# Fitting a nanobody to a bacterial cytoskeletal protein

The target is a polymer-forming cytoskeletal protein from Alphaproteobacteria, or possibly one domain of it: MSEITYISKEVSVEGVLEADDLKVVVAGSFSGNINANEVILEEGSRFDGEVDARIIVIEGELKGKVKSYQLKVSETARVDGELQTNSIEVASGAEIAGSISRVS

The starting binder is a nanobody: QVQLQESGGGLVQAGDSLRLSCAASGRTLSDYNMGWFRQAPGKEREFVAASFGATAYADSVKGRFTISRNNAKNTVYLQMNSLKPEDTAVYYCVAGDKRRSITLTDENDYYYWGQGTQVTVSS

The site covers strands and loops near the target's N-terminus. The binder's CDR2 loop pairs backbone to backbone with target Glu10, Ser12 and Glu14, while CDR3 runs alongside target Glu3 to Ser8. Binder Phe47 and Phe52 cover a hydrophobic patch formed by target Val11, Val13 and Leu17.

Numbering is sequential along each chain rather than by an antibody scheme, and each variant is built on and compared with the best design so far. Every structure and outcome here reflects a prediction model's view, not a lab measurement.

## CDR3 and the target's first strand

What happens on changing isoleucine 102 to proline and leucine 104 to threonine?

Prediction: The calculation favors the pair, and both are kept. Proline lacks an amide hydrogen, and position 102 trades its backbone hydrogen bond with target Tyr6 for packing against Leu17. Position 104 shifts from grazing target Tyr6 and Val13 to grazing Thr5, Tyr6 and Ile7. Either change could be responsible.

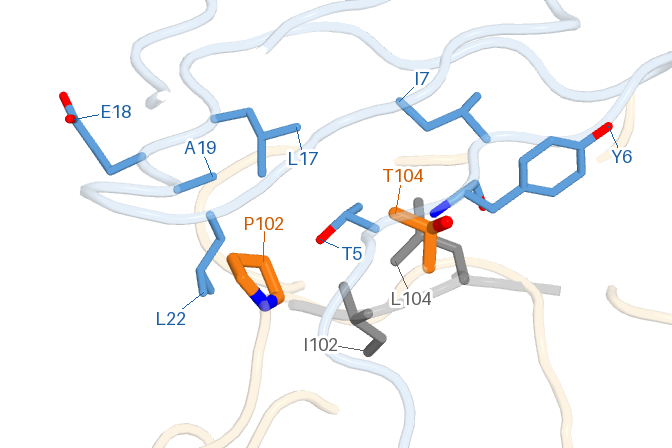
Isoleucine 102 to proline and leucine 104 to threonine, with old side chains gray, new ones orange, and target residues, including Tyr6 and Leu17, blue. Here and below, any dashes link polar atoms that lie close in one sampled model; a bond that most other predictions lack is treated as absent in the text.

## CDR2 along the strand edge

How about threonine 55 to phenylalanine with threonine 103 to serine?

Prediction: About even, so neither is kept. Position 55 holds target Glu14 through a backbone hydrogen bond that survives the swap. Ser103 brushes target Ile4, Thr5 and Tyr6, where threonine has no lasting contact, while binder Ala56 loses its packing against target Val13.

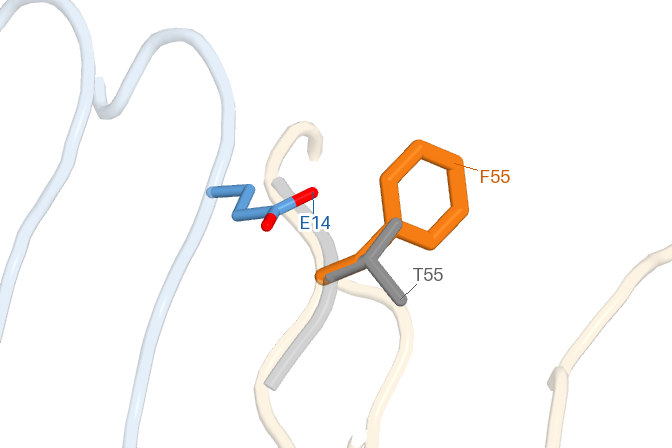
Threonine 55 to phenylalanine, beside target Glu14.

What does alanine 56 to leucine do?

Prediction: It brings a large predicted loss and is dropped. Alanine's methyl group rests against target Val13, whereas the leucine variant cannot be placed reliably. The surface is hydrophobic but probably leaves too little room for a branched side chain.

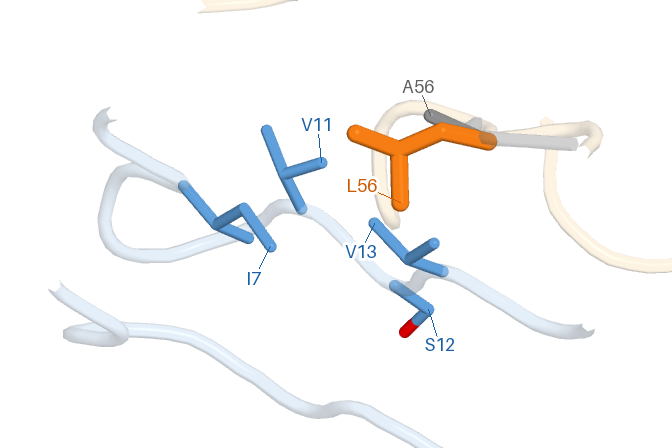
Alanine 56 to leucine, among target Ile7, Val11 and Val13.

And glycine 53 to tyrosine, together with tyrosine 111 to phenylalanine?

Prediction: The calculation strongly disfavors this variant. Gly53 only skims target Val16, and CDR3's Tyr111 has no regular partner, yet no dependable complex emerges afterward. A ring may crowd the space glycine leaves, though the changes are not tested separately.

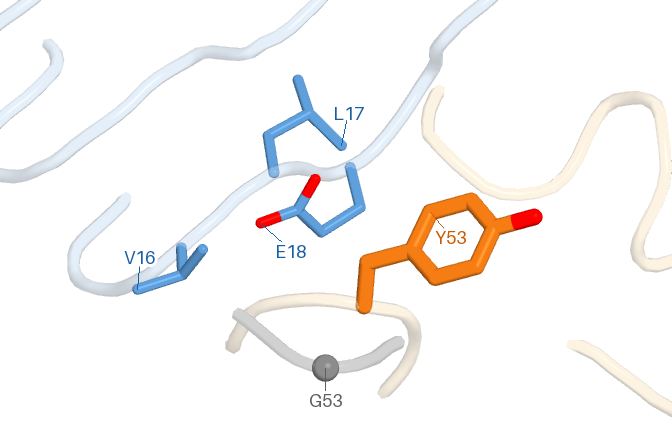
Glycine 53 to tyrosine, near target Val16, Leu17 and Glu18.

What follows from alanine 54 to threonine and aspartate 106 to tyrosine?

Prediction: Another large predicted loss, with the binder's placement left uncertain. Ala54 lies against target Gly15, a close approach that may not admit threonine's branch. Asp106 has no stable target contact, but replacing it could disturb CDR3.

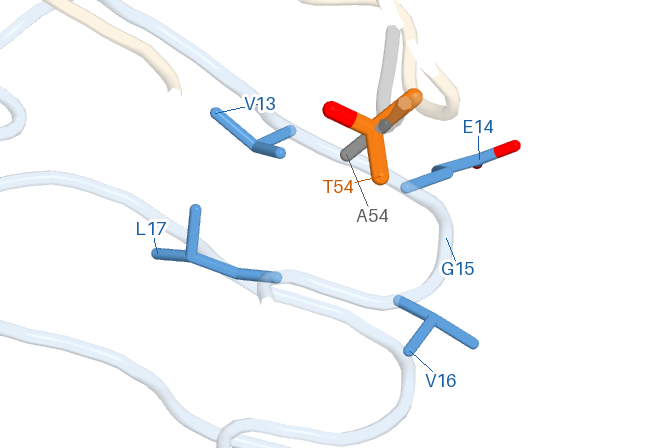
Alanine 54 to threonine, opposite target Glu14, Gly15 and Val16.

## Around target Tyr6 and the hydrophobic patch

How does the design respond to threonine 103 to serine and threonine 105 to serine?

Prediction: With a predicted gain, making this the best design so far. Ser103 picks up a light touch on target Tyr6. Ser105 keeps the hydrogen bond to target Ser8 but gives up the one to Tyr6's backbone. Elsewhere, binder Ser101 gains a backbone hydrogen bond to target Glu3, and binder Ala56 eases off target Val13. Removing the methyl groups may let CDR3 settle differently.

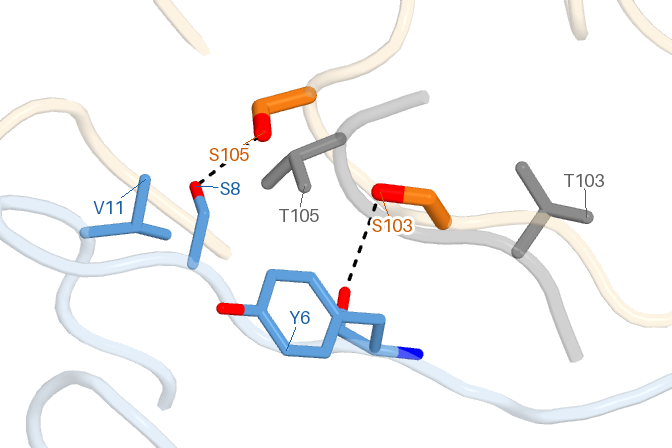
Threonines 103 and 105 to serine, with target Tyr6, Ser8 and Val11.

What about phenylalanine 52 to tyrosine and arginine 100 to isoleucine?

Prediction: The pair is disfavored by the calculation. Phe52 packs against target Val13 and Leu17, but tyrosine hardly engages them, perhaps because its hydroxyl suits that oily surface poorly. Ile100 loses arginine's faint contact with target Glu3, and binder Ser101 lets go of Glu3 too.

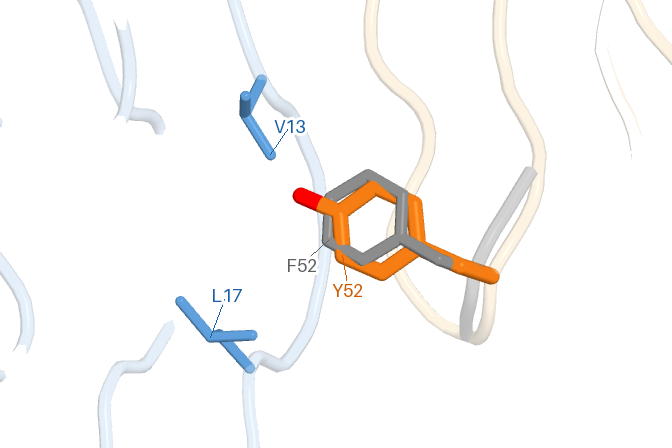
Phenylalanine 52 to tyrosine, by target Val13 and Leu17.

Where do tyrosine 57 to arginine and alanine 58 to tyrosine lead?

Prediction: To a large predicted loss. Beforehand, Tyr57 pairs with the backbone of target Ser12 and Ala58 grazes target Glu10. Afterward there is no trustworthy arrangement, so the contacts cannot show which change is responsible.

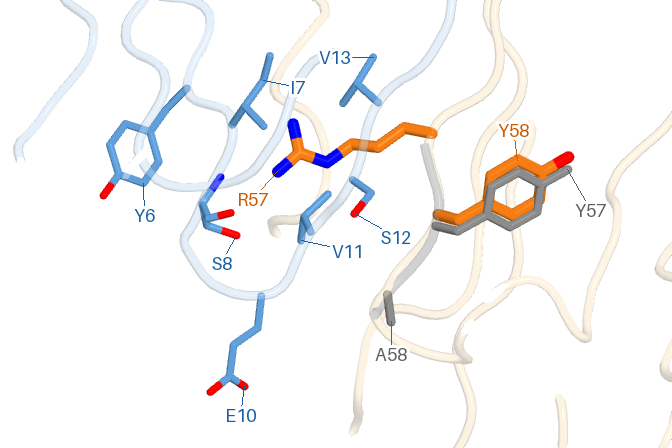
Tyrosine 57 to arginine and alanine 58 to tyrosine, along target Glu10, Val11 and Ser12.

What is the effect of serine 103 to glutamate?

Prediction: The calculation disfavors it. Glutamate lies more fully against target Tyr6 than serine does, but binder Ser101 loses its backbone hydrogen bond to target Glu3. Extra negative charge may be unwelcome at this glutamate-rich site.

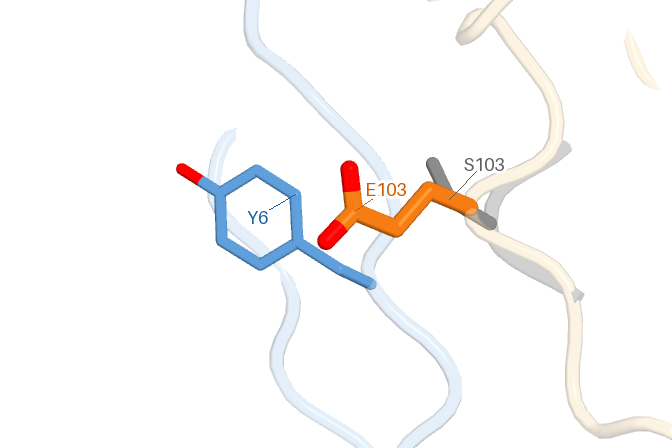
Serine 103 to glutamate, next to target Tyr6.

## The middle of CDR2

How does alanine 56 to serine fare?

Prediction: It is strongly disfavored by the calculation. Ala56 now only brushes target Val11, Ser12 and Val13, yet adding a hydroxyl leaves no convincing complex. Taken with the leucine result, this suggests a tight, nonpolar space where a hydroxyl finds no partner.

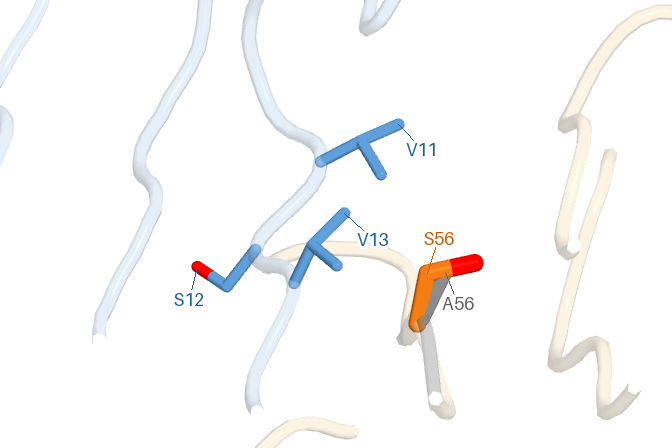
Alanine 56 to serine, facing target Val11, Ser12 and Val13.

What comes of threonine 55 to tyrosine and alanine 58 to arginine?

Prediction: Essentially no change, and the best design so far stands. The backbone bond from position 55 to target Glu14 persists, and Arg58 skims target Val11 as well as Glu10. Binder Asp59 and Thr104 add hydrogen bonds to the backbones of target Ser12 and Tyr6, respectively, without apparent benefit.

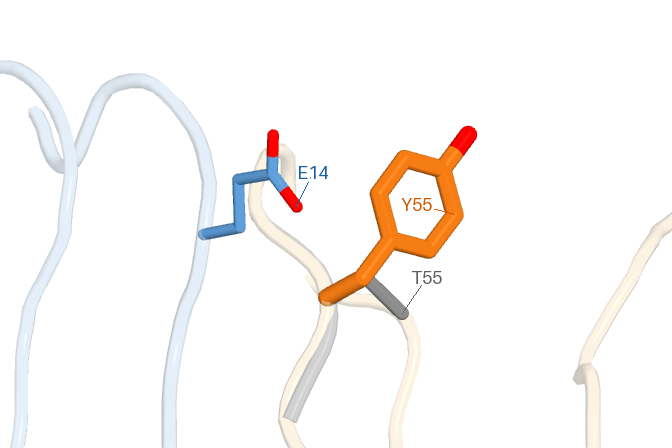
Threonine 55 to tyrosine, with target Glu14.

And alanine 56 to tyrosine with proline 102 to glutamine?

Prediction: The predicted loss is large. Ala56 lightly touches target Val11 through Val13, as Pro102 now does target Thr5 and Tyr6, but the variant finds no reliable seat. Crowding at 56 would fit the earlier results, although losing proline may also matter.

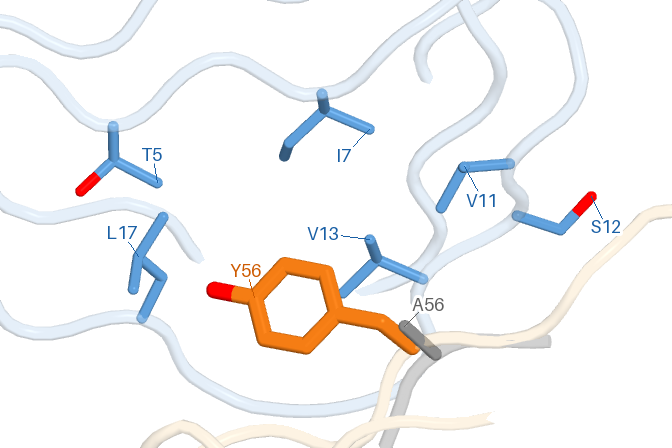
Alanine 56 to tyrosine, amid target Ile7, Val11, Val13 and Leu17.

What do threonine 55 to leucine and arginine 100 to glycine do?

Prediction: The result is roughly neutral, and neither is carried forward. Leu55 retains the backbone bond to target Glu14. Gly100 lacks arginine's slight touch on target Glu3, and binder Ser101 also releases Glu3, which suggests those contacts are dispensable here.

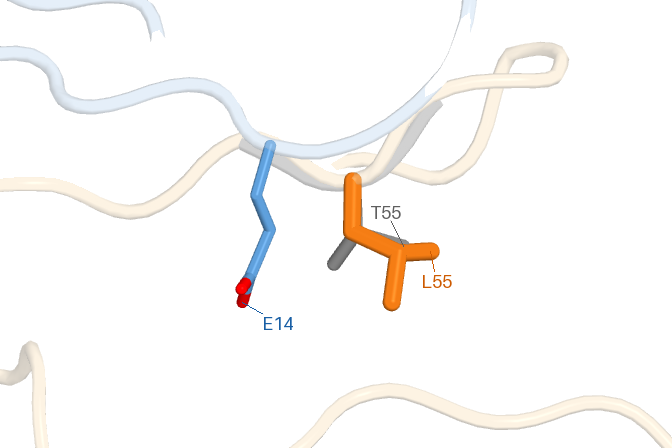
Threonine 55 to leucine, alongside target Glu14.

## CDR3 near target Leu17, and the paired strands

What happens with serine 101 to proline?

Prediction: This is a predicted gain, and it is kept. Serine hydrogen-bonds to target Glu3 and Thr5. Proline bonds to Thr5 through its backbone and lays its ring against target Leu17 and Ala19. Binder Ala56, Arg100 and Ser103 also gain packing against target Val13, Leu22 and Tyr6, respectively. The ring plausibly stiffens the loop while covering hydrophobic surface.

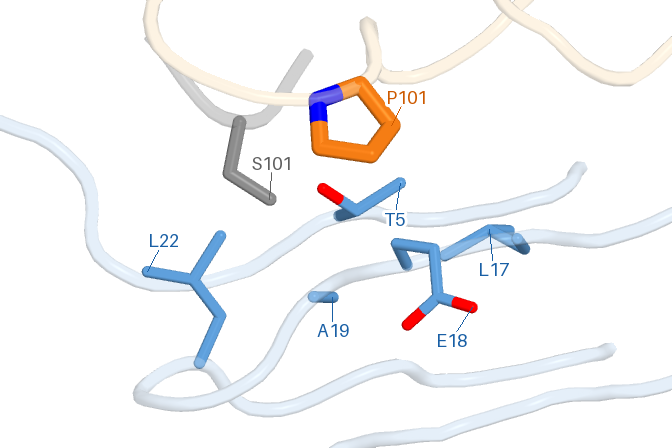
Serine 101 to proline, near target Thr5, Leu17, Ala19 and Leu22.

How about tyrosine 57 to histidine and proline 101 to methionine?

Prediction: The calculation disfavors the combination. His57 preserves the backbone bond with target Ser12, but flexible Met101 only grazes target Thr5, Leu17, Glu18 and Leu22. The packing that binder Ala56, Arg100 and Ser103 gain with proline disappears, pointing tentatively to position 101.

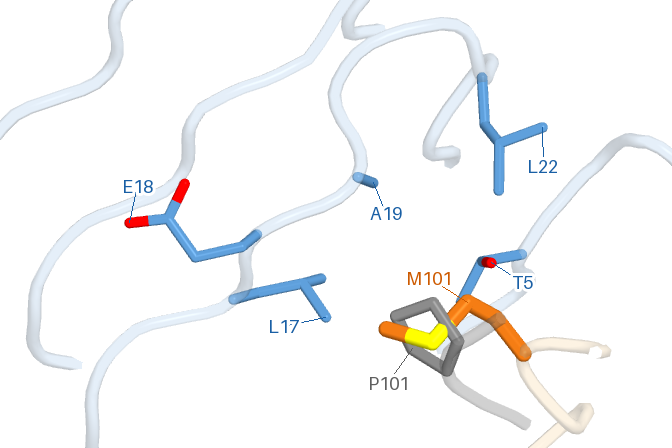
Proline 101 to methionine, with target Thr5, Leu17, Glu18 and Leu22.

What results from threonine 55 to serine and tyrosine 57 to serine?

Prediction: Little difference, so the best design so far stays. The serines maintain the backbone bonds to target Glu14 and Ser12. Tyr57's ring seems unnecessary for that pairing, though other replacements need not be equally harmless.

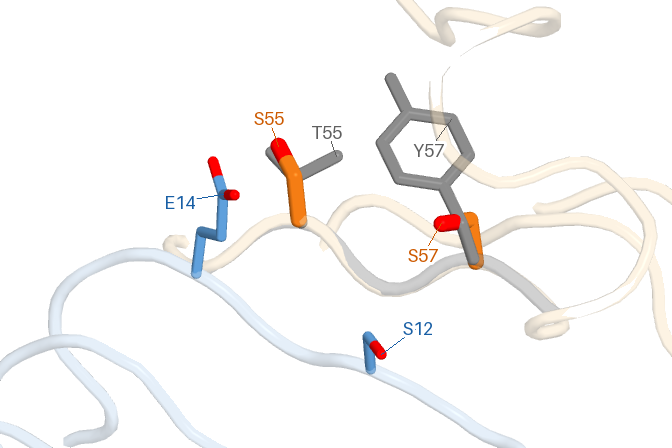
Threonine 55 and tyrosine 57 to serine, beside target Ser12 and Glu14.

Where do proline 101 to isoleucine and threonine 104 to leucine take the design?

Prediction: To a large predicted loss. Ile101 merely brushes target Ile4 and Thr5, without proline's packing. Thr104 by now pairs with target Tyr6's backbone and rests against Val11, whereas leucine makes only glancing contacts. Binder Asp59, Arg100 and Ser103 lose contacts too, although Phe52 gains packing against target Val13. Added hydrophobic bulk seems a poor substitute for loop fit.

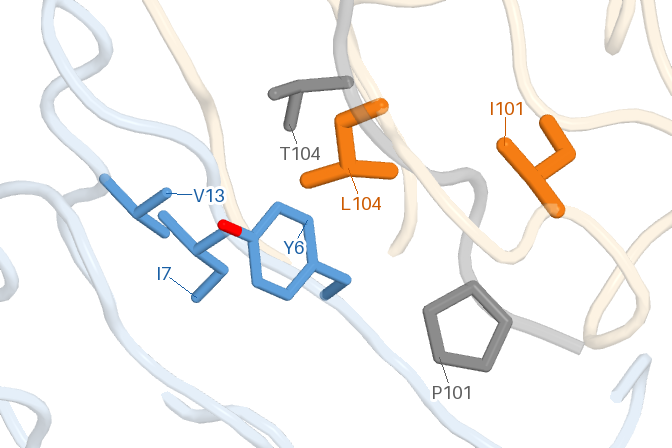
Proline 101 to isoleucine and threonine 104 to leucine, with target Tyr6, Ile7 and Val13.

What about threonine 55 to phenylalanine with glycine 96 to alanine?

Prediction: The pair is favored by the calculation and kept. Phe55 makes the same backbone bond to target Glu14, and position 96 has no lasting target contact either way. Binder Phe52 replaces Ala56 in packing against target Val13, while binder Arg100 leaves target Leu22. These contacts do not explain the gain. Ala96 might steady the base of CDR3, but it is never tested alone.

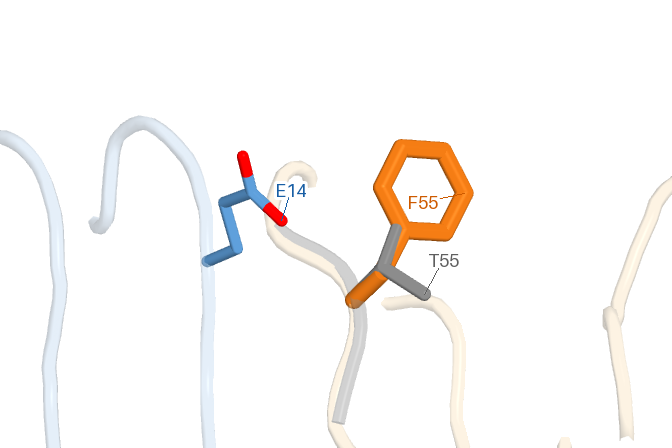
Threonine 55 to phenylalanine, next to target Glu14.

## The whole interface

That variant is the best overall, a large predicted gain over the start with a confidently modelled interface. It carries Phe55, Ala96, Pro101, Pro102, Ser103, Thr104 and Ser105.

Its sequence is: QVQLQESGGGLVQAGDSLRLSCAASGRTLSDYNMGWFRQAPGKEREFVAASFGAFAYADSVKGRFTISRNNAKNTVYLQMNSLKPEDTAVYYCVAADKRRPPSTSDENDYYYWGQGTQVTVSS

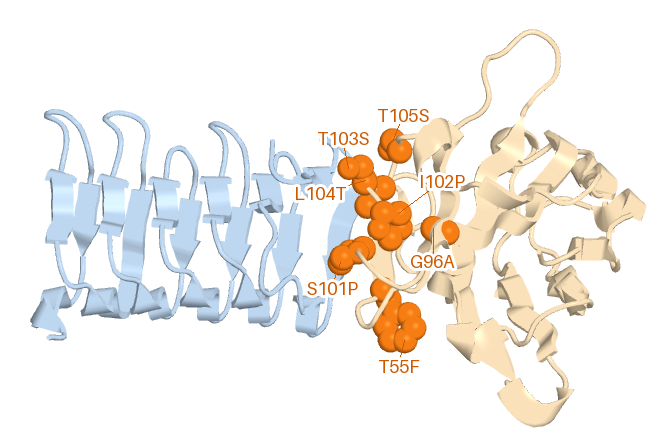
The final complex, with the target pale blue, the binder pale orange, and side chains that differ from the start as orange spheres.

The predictions favor a binder that pairs with the target's strands and covers the hydrophobic patch beside them. In CDR2, positions 55, 57 and 59 supply backbone bonds to target Glu14, Ser12 and Glu10, and Asp59 also hydrogen-bonds to Ser12. Position 55 accepts small, aliphatic or aromatic side chains. Binder Phe47 and Phe52 provide nonpolar rings for target Val11, Val13 and Leu17.

In CDR3, the calculation favors proline at 101 against target Leu17, alongside Pro102. Small hydroxyl-bearing residues at binder positions 103 to 105 suit hydrogen bonding with target Tyr6 and Ser8.

The predictions argue most clearly against anything bulkier or more polar than alanine at binder position 56, and also against glutamate at 103. Less certainly, because the changes come in pairs, they discourage enlarging Gly53 or Ala54, adding a hydroxyl to Phe52, combining Arg57 with Tyr58, or placing large hydrophobic side chains at 101 and 104.